Student: The target, a HEPN domain-containing protein from Acidiferrobacter, offers an aromatic landmark: a phenylalanine on one of its helices. Its sequence is: MRWFNTARGDLDTARALLGLKRYAPACFHAQQAAEKAFKGLLVATGRLPKTHSIAQLLRELPEDPERHPRLVLAARLDKLYIATRYPDALPEGTDIAEAYDAKDAQEAIAVAEGTLALLQQWGGELGVPTS

The starting 94-residue minibinder is: EEEIELTEEQLAALDSNAPRLFKMSKAIKEEYKRRTGKELDDDFDDFDDDDDDDDDYDYEDYIFGWSLEDLIVQHKIFKFLLKRRKERRKAEQQ

How do they meet?

Tutor: That landmark, Phe28, contacts the binder's Met24, Tyr59, Tyr62 and Trp66. The binder's first helix lies along the target from Thr6 to Ala16, and its second reaches the target's Arg22. All structures and binding effects here come from computation rather than measurement.

Student: Is predicted binding worse or better with the replacements L6V and Q10L?

Tutor: Far worse. The binder's Leu6, in a loop, rests on the target's Leu20, and Gln10, in the first helix, on its Ala16. Valine may be too short, or leucine a poor substitute for a polar amide, but the variant has no reliable pose to examine.

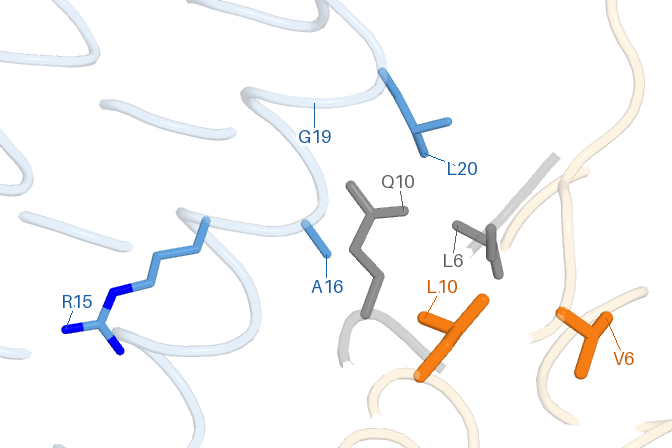
L6V and Q10L overlaid on the parent's pose near the target's Ala16 and Leu20, with old side chains gray, new ones orange and target residues blue. Each close-up shows one of several predicted models, with close polar atoms joined by dashes; the text follows the consensus of the predictions, so the two can differ.

Student: Hypothetically, would E5N with G65V make the modelled binding worse or better?

Tutor: Neither, really. Binder position 5 only grazes the target's Leu20 either way. In the long loop between the helices, Gly65's backbone hydrogen bond to the target's Thr84 gives way to valine packing there, perhaps an even trade. The parent sequence, our best so far, stays unchanged.

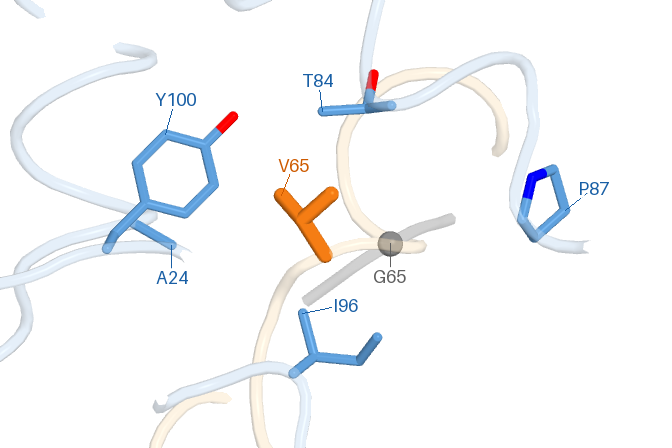
G65V with the target's Thr84, Pro87 and Ile96.

Student: Suppose someone swaps in A13N and N17Y. Is that a predicted upgrade?

Tutor: No, a large downgrade, with no dependable pose. In the first helix, Ala13 sits against the target's Asp12, while Asn17 lies on its Gly9 and hydrogen-bonds to its Thr13. Both replacements add bulk, which I suspect these closely fitted helices cannot accommodate.

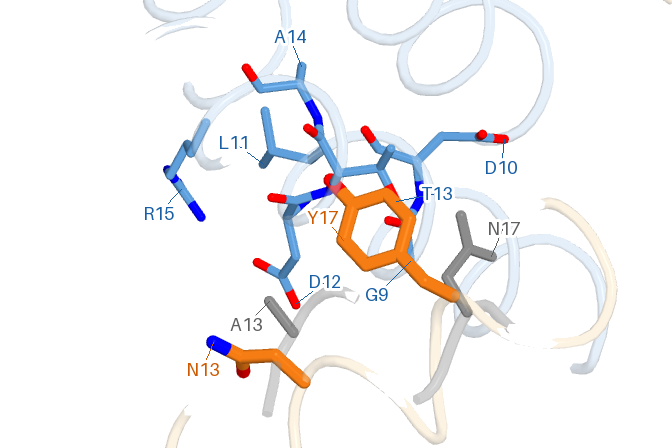
A13N and N17Y overlaid on the parent's pose beside the target's Gly9, Asp12 and Thr13.

Student: True or false: L21H with Y57Q boosts computed affinity.

Tutor: False; it goes down. The first helix's Leu21 just brushes the target's Thr13 and His29. The loop's Tyr57 packs on the target's Glu35 and His52 and hydrogen-bonds to Glu35. Losing that ring could matter, as could making position 21 polar; the pose is too uncertain to tell.

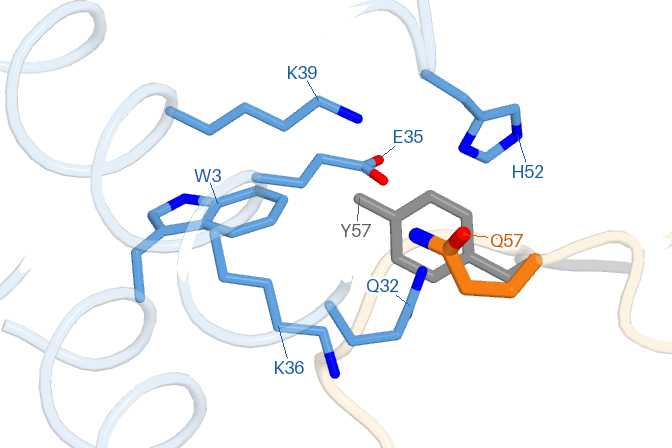
Y57Q near the target's Glu35 and His52.

Student: Do G65F and V73D disrupt the predicted association?

Tutor: Yes, severely, and no convincing pose remains. Phenylalanine is a big addition where Gly65 bonds to the backbone of the target's Thr84. In the second helix, Val73 packs on the target's Arg22. Aspartate might seem to suit an arginine, but it gives up nonpolar surface and joins the binder's already acidic Glu69 and Asp70.

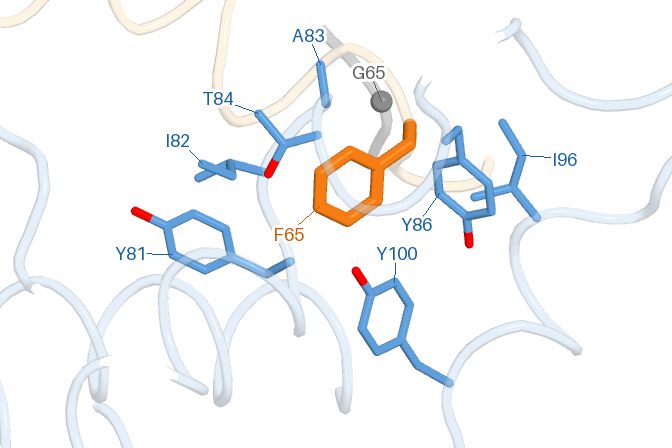
G65F among the target's Ile82, Thr84 and Tyr100.

Student: What do G65L and D70Y do to expected affinity?

Tutor: They reduce it sharply, leaving the pose unresolved. The second helix's Asp70 forms a salt bridge with the target's Arg22 and touches its Pro25. Tyrosine cannot supply that charge, though leucine at position 65 may also crowd the loop.

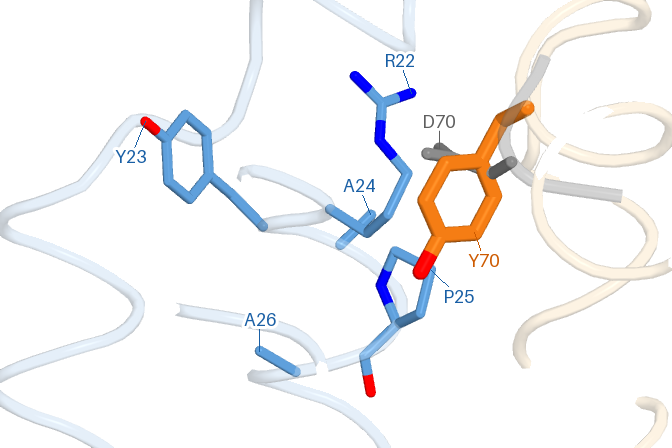
D70Y overlaid on the parent's pose near the target's Arg22 and Pro25.

Student: With N17D and Q74R, is modelled binding worse or better?

Tutor: Much worse, with no trustworthy pose. The binder's Asn17 hydrogen-bonds to the target's Thr13, and Gln74, in the second helix, to its His29. Both neutral amides become charged. Aspartate cannot donate a side-chain hydrogen bond and would lie near the target's Asp10, while arginine may be too long.

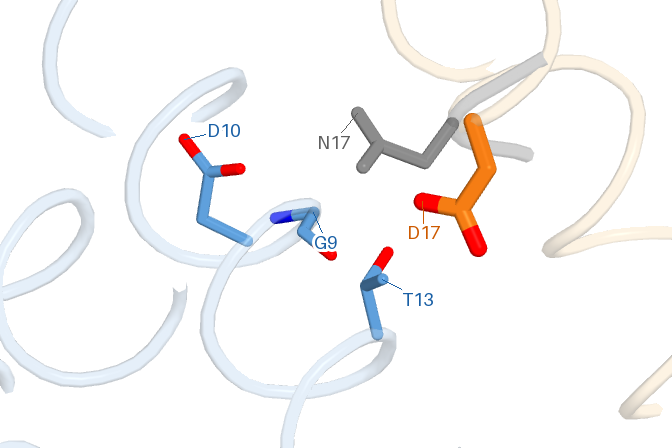
N17D overlaid on the parent's pose by the target's Gly9, Asp10 and Thr13.

Student: Would F64M with I77W make this a worse or better binder in the predictions?

Tutor: Considerably worse. The loop's Phe64 rests on the target's Pro87, and the second helix's Ile77 skims its Leu17 and Leu20. Methionine removes a flat ring, and tryptophan may overfill its space. Without a credible pose, both remain guesses.

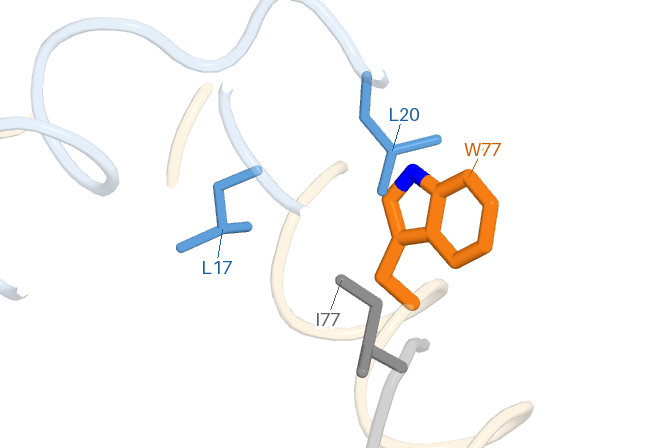
I77W overlaid on the parent's pose beside the target's Leu17 and Leu20.

Student: Suppose we take Y57F and Y62F. Is that a computed upgrade?

Tutor: No, more of a wash. The binder's Phe57 loses the hydrogen bond to the target's Glu35 but keeps His52 and picks up Phe28 and Gln32. Phe62, also in the loop, packs on the target's Phe28 and Tyr81 as tyrosine does. The rings seem to matter more than their hydroxyls.

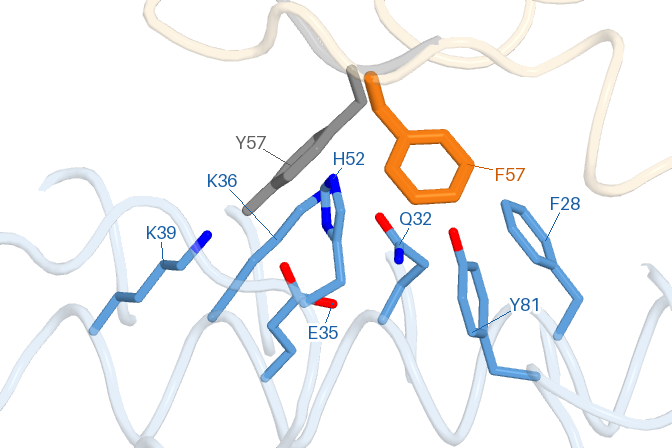
Y57F with the target's Phe28, Gln32, Glu35 and His52.

Student: True or false: Q10K with Y57F raises predicted affinity.

Tutor: False; it falls, and the pose becomes doubtful. Y57F is tolerated in the previous variant, so suspicion falls on the lysine, which puts a charge where the binder's Gln10 meets the target's nonpolar Ala16.

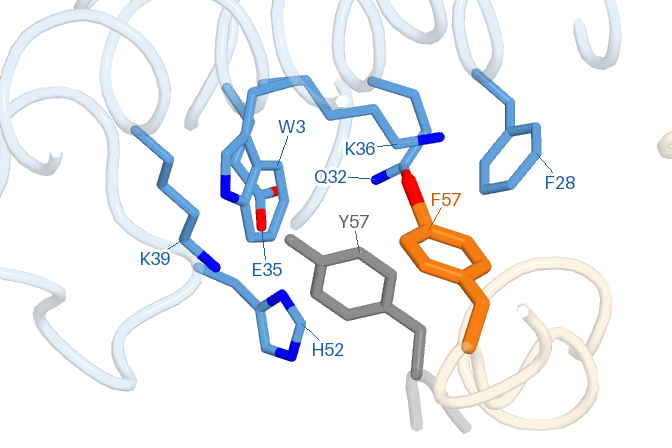
Y57F near the target's Trp3, Glu35 and His52.

Student: Are L21A and I77D expected to disrupt association?

Tutor: Yes, badly; no clear pose emerges. The binder's Leu21 and Ile77 touch the target only lightly, so lost contacts hardly explain it. They may support the binder's own helices, and aspartate is an unlikely partner for the target's Leu17 and Leu20.

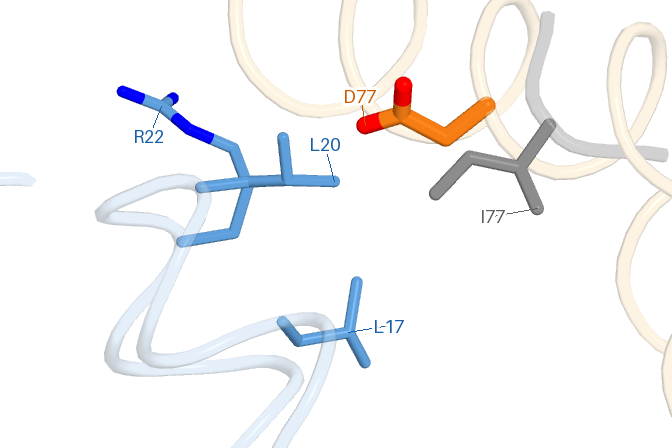
I77D overlaid on the parent's pose near the target's Leu17, Leu20 and Arg22.

Student: And what do Y59L and Q74E do to computed affinity?

Tutor: They leave it about level. In the loop, leucine barely reaches the target's Phe28, where Tyr59 packs. Glu74 keeps the hydrogen bond to the target's His29 and adds packing there, perhaps compensating. Elsewhere, the binder's Val73 gains the target's Leu20, but its Asp55 nears the like-charged Glu35. The parent sequence is still the starting one.

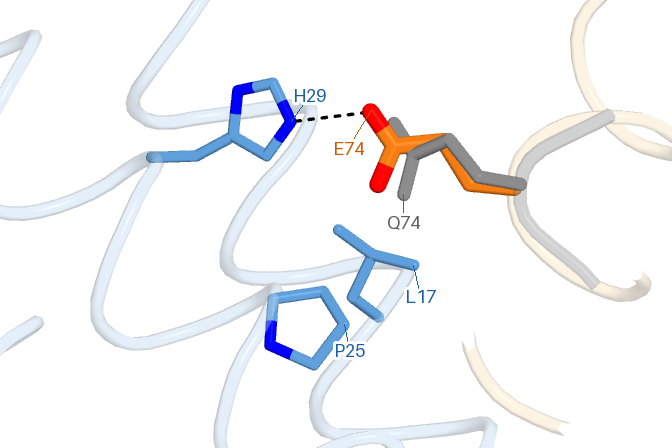
Q74E with the target's Leu17, Pro25 and His29.

Student: Is binding predicted to be worse or better with I4V and E69R?

Tutor: Worse, with an uncertain pose. Valine shortens Ile4, which lies on the target's Leu20 from the binder's opening loop. The likelier cause is in the second helix, where Glu69 forms a salt bridge with the target's Arg22 and arginine would set positive against positive.

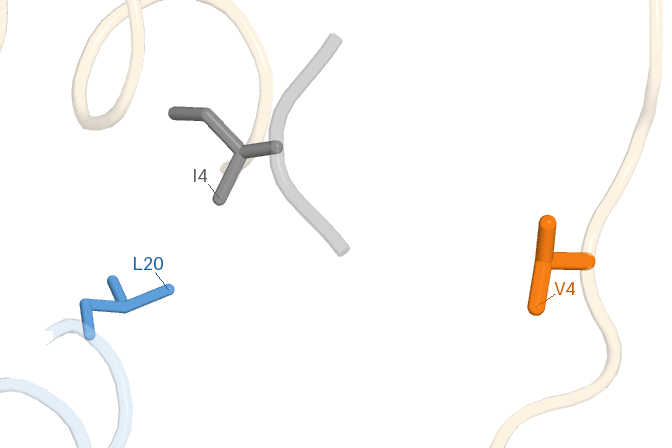
I4V overlaid on the parent's pose next to the target's Leu20.

Student: Hypothetically, would L6I with D56Y make computed binding worse or better?

Tutor: Better, and this variant becomes the parent sequence. The contacts don't explain why. Ile6 touches the target's Leu20 less than leucine does, though the binder's Gln10 now reaches it. Loop position 56 has no steady contact before or after. Removing a charge from that very acidic loop might help.

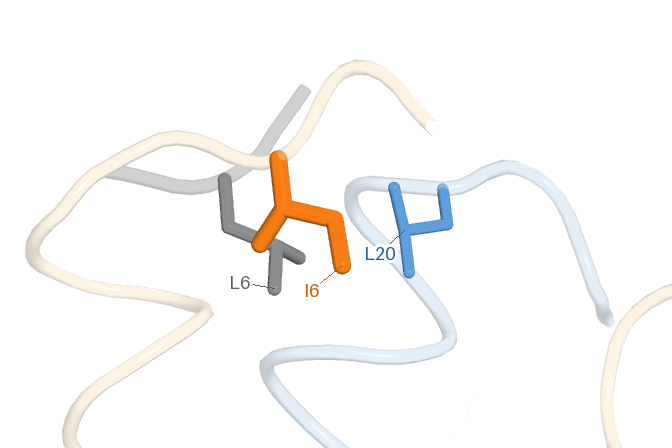
L6I beside the target's Leu20.

Student: Suppose F64P and Q74M go in. Is that a modelled upgrade?

Tutor: Yes, an upgrade, and both carry forward. In this parent, Gln74 only skims the target's Leu17 and Pro25; methionine packs on both, suiting their nonpolar surfaces. Pro64 gives up phenylalanine's contact with the target's Pro87 and just grazes Thr84 and Ile96, but may stiffen the loop. Neither replacement can be credited alone.

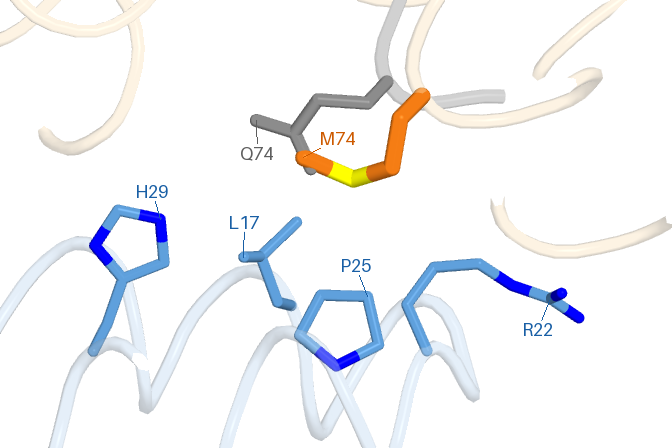
Q74M with the target's Leu17, Pro25 and His29.

Student: True or false: D58N with W66A improves expected affinity.

Tutor: False; it drops. The loop's Trp66 covers the target's Pro25 and Phe28, whereas alanine merely brushes Ala24 and Ile96. Asn58 loses aspartate's contact with the target's His52, and the binder's Tyr62 leaves Tyr81. Losing the large ring is probably the main cost.

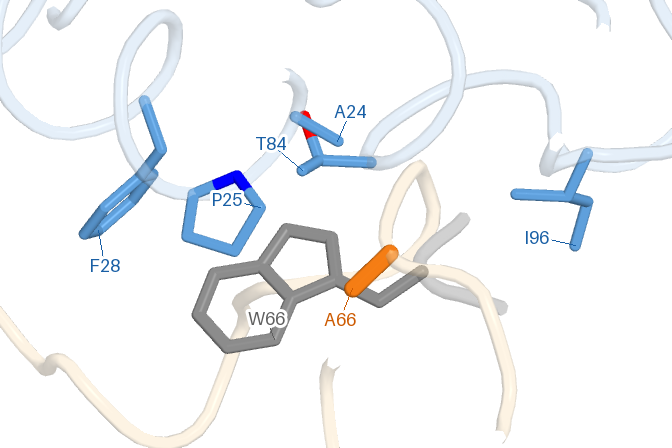
W66A near the target's Ala24, Pro25 and Phe28.

Student: Do L14M and D49E disrupt the modelled association?

Tutor: No, it is essentially unaffected, so neither is kept. In the first helix, Leu14 packs on the target's Ala16 and Leu17, and methionine on Thr13 and Ala16, apparently a comparable fit. Loop position 49 makes no lasting contact with either acid.

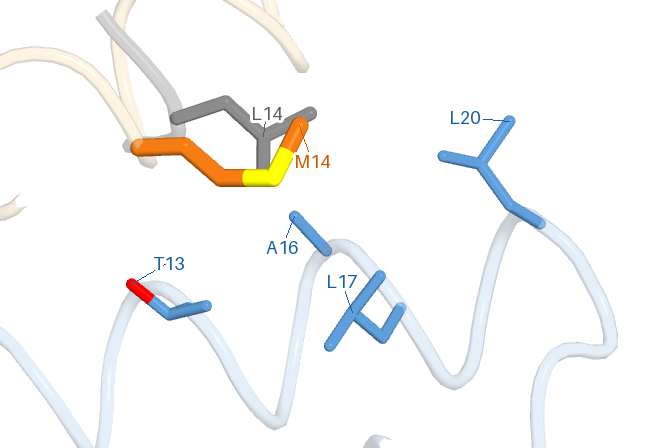
L14M with the target's Thr13, Ala16 and Leu17.

Student: What do R20E and G65V do to predicted affinity?

Tutor: They raise it, and both are kept. In the first helix, Glu20 retains arginine's packing on the target's Thr6 and adds a salt bridge to Lys36, despite lying near Asp10. Gly65 hardly touches the target in this parent, while valine packs on its Ile82 and Tyr100. The binder's Asn17 also gains a hydrogen bond to the backbone of the target's Gly9. G65V appears in a neutral variant earlier, so the gain may come from Glu20 or from the valine's changed surroundings.

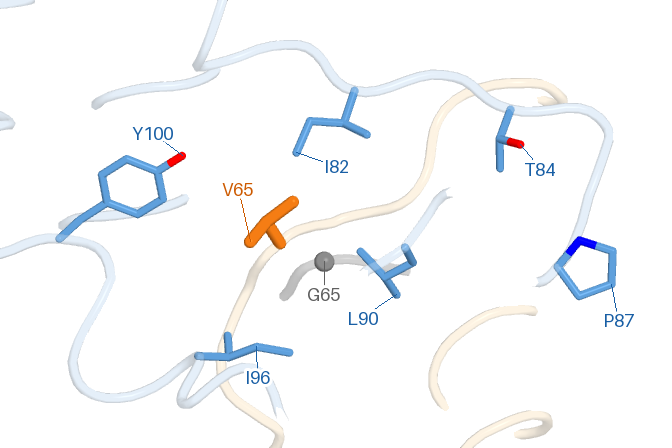
G65V with the target's Ile82, Thr84 and Tyr100.

Student: Which design comes out best overall?

Tutor: That one, carrying L6I, R20E, D56Y, F64P, G65V and Q74M. It is predicted to bind far better than the start, with a confidently modelled interface. Its sequence is: EEEIEITEEQLAALDSNAPELFKMSKAIKEEYKRRTGKELDDDFDDFDDDDDDDDYYDYEDYIPVWSLEDLIVMHKIFKFLLKRRKERRKAEQQ

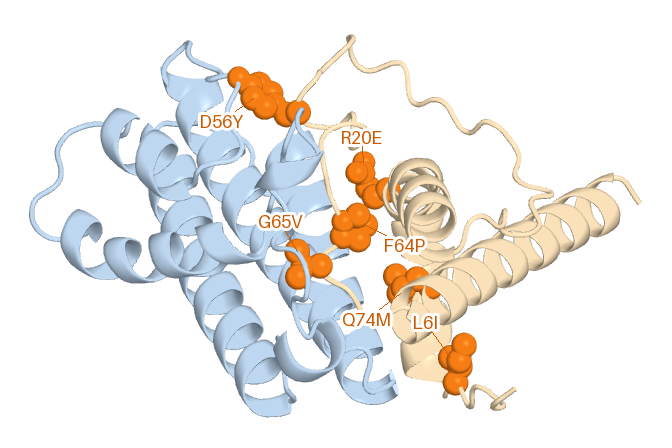
The whole final complex, with the target pale blue, the binder pale orange and side chains that differ from the start as orange spheres.

Student: So what does this target want from a binder?

Tutor: With replacements always paired, single positions remain inferences. The predictions favor aromatic cover around the target's Pro25, Phe28 and Tyr81, especially from the binder's Trp66 and a ring at 62, plus another ring at 57. They favor nonpolar side chains at binder positions 6, 14 and 74 against the target's Ala16, Leu17, Leu20 and Pro25, and valine at 65 against its Ile82 and Tyr100.

They also favor complementary charges: the binder's Glu69 and Asp70 for the target's Arg22, and Glu20 for its Lys36. Along the target's Gly9 to Thr13, they prefer a small residue at binder position 13 and a hydrogen-bonding amide at 17.

The features to avoid, judging by the variants predicted to bind less well, are shrinking the binder's Trp66 or Leu21, removing the acids facing Arg22, adding bulk at 13, 17 or 77, going larger than valine at 65, and placing charges at 10, 17, 73 or 77.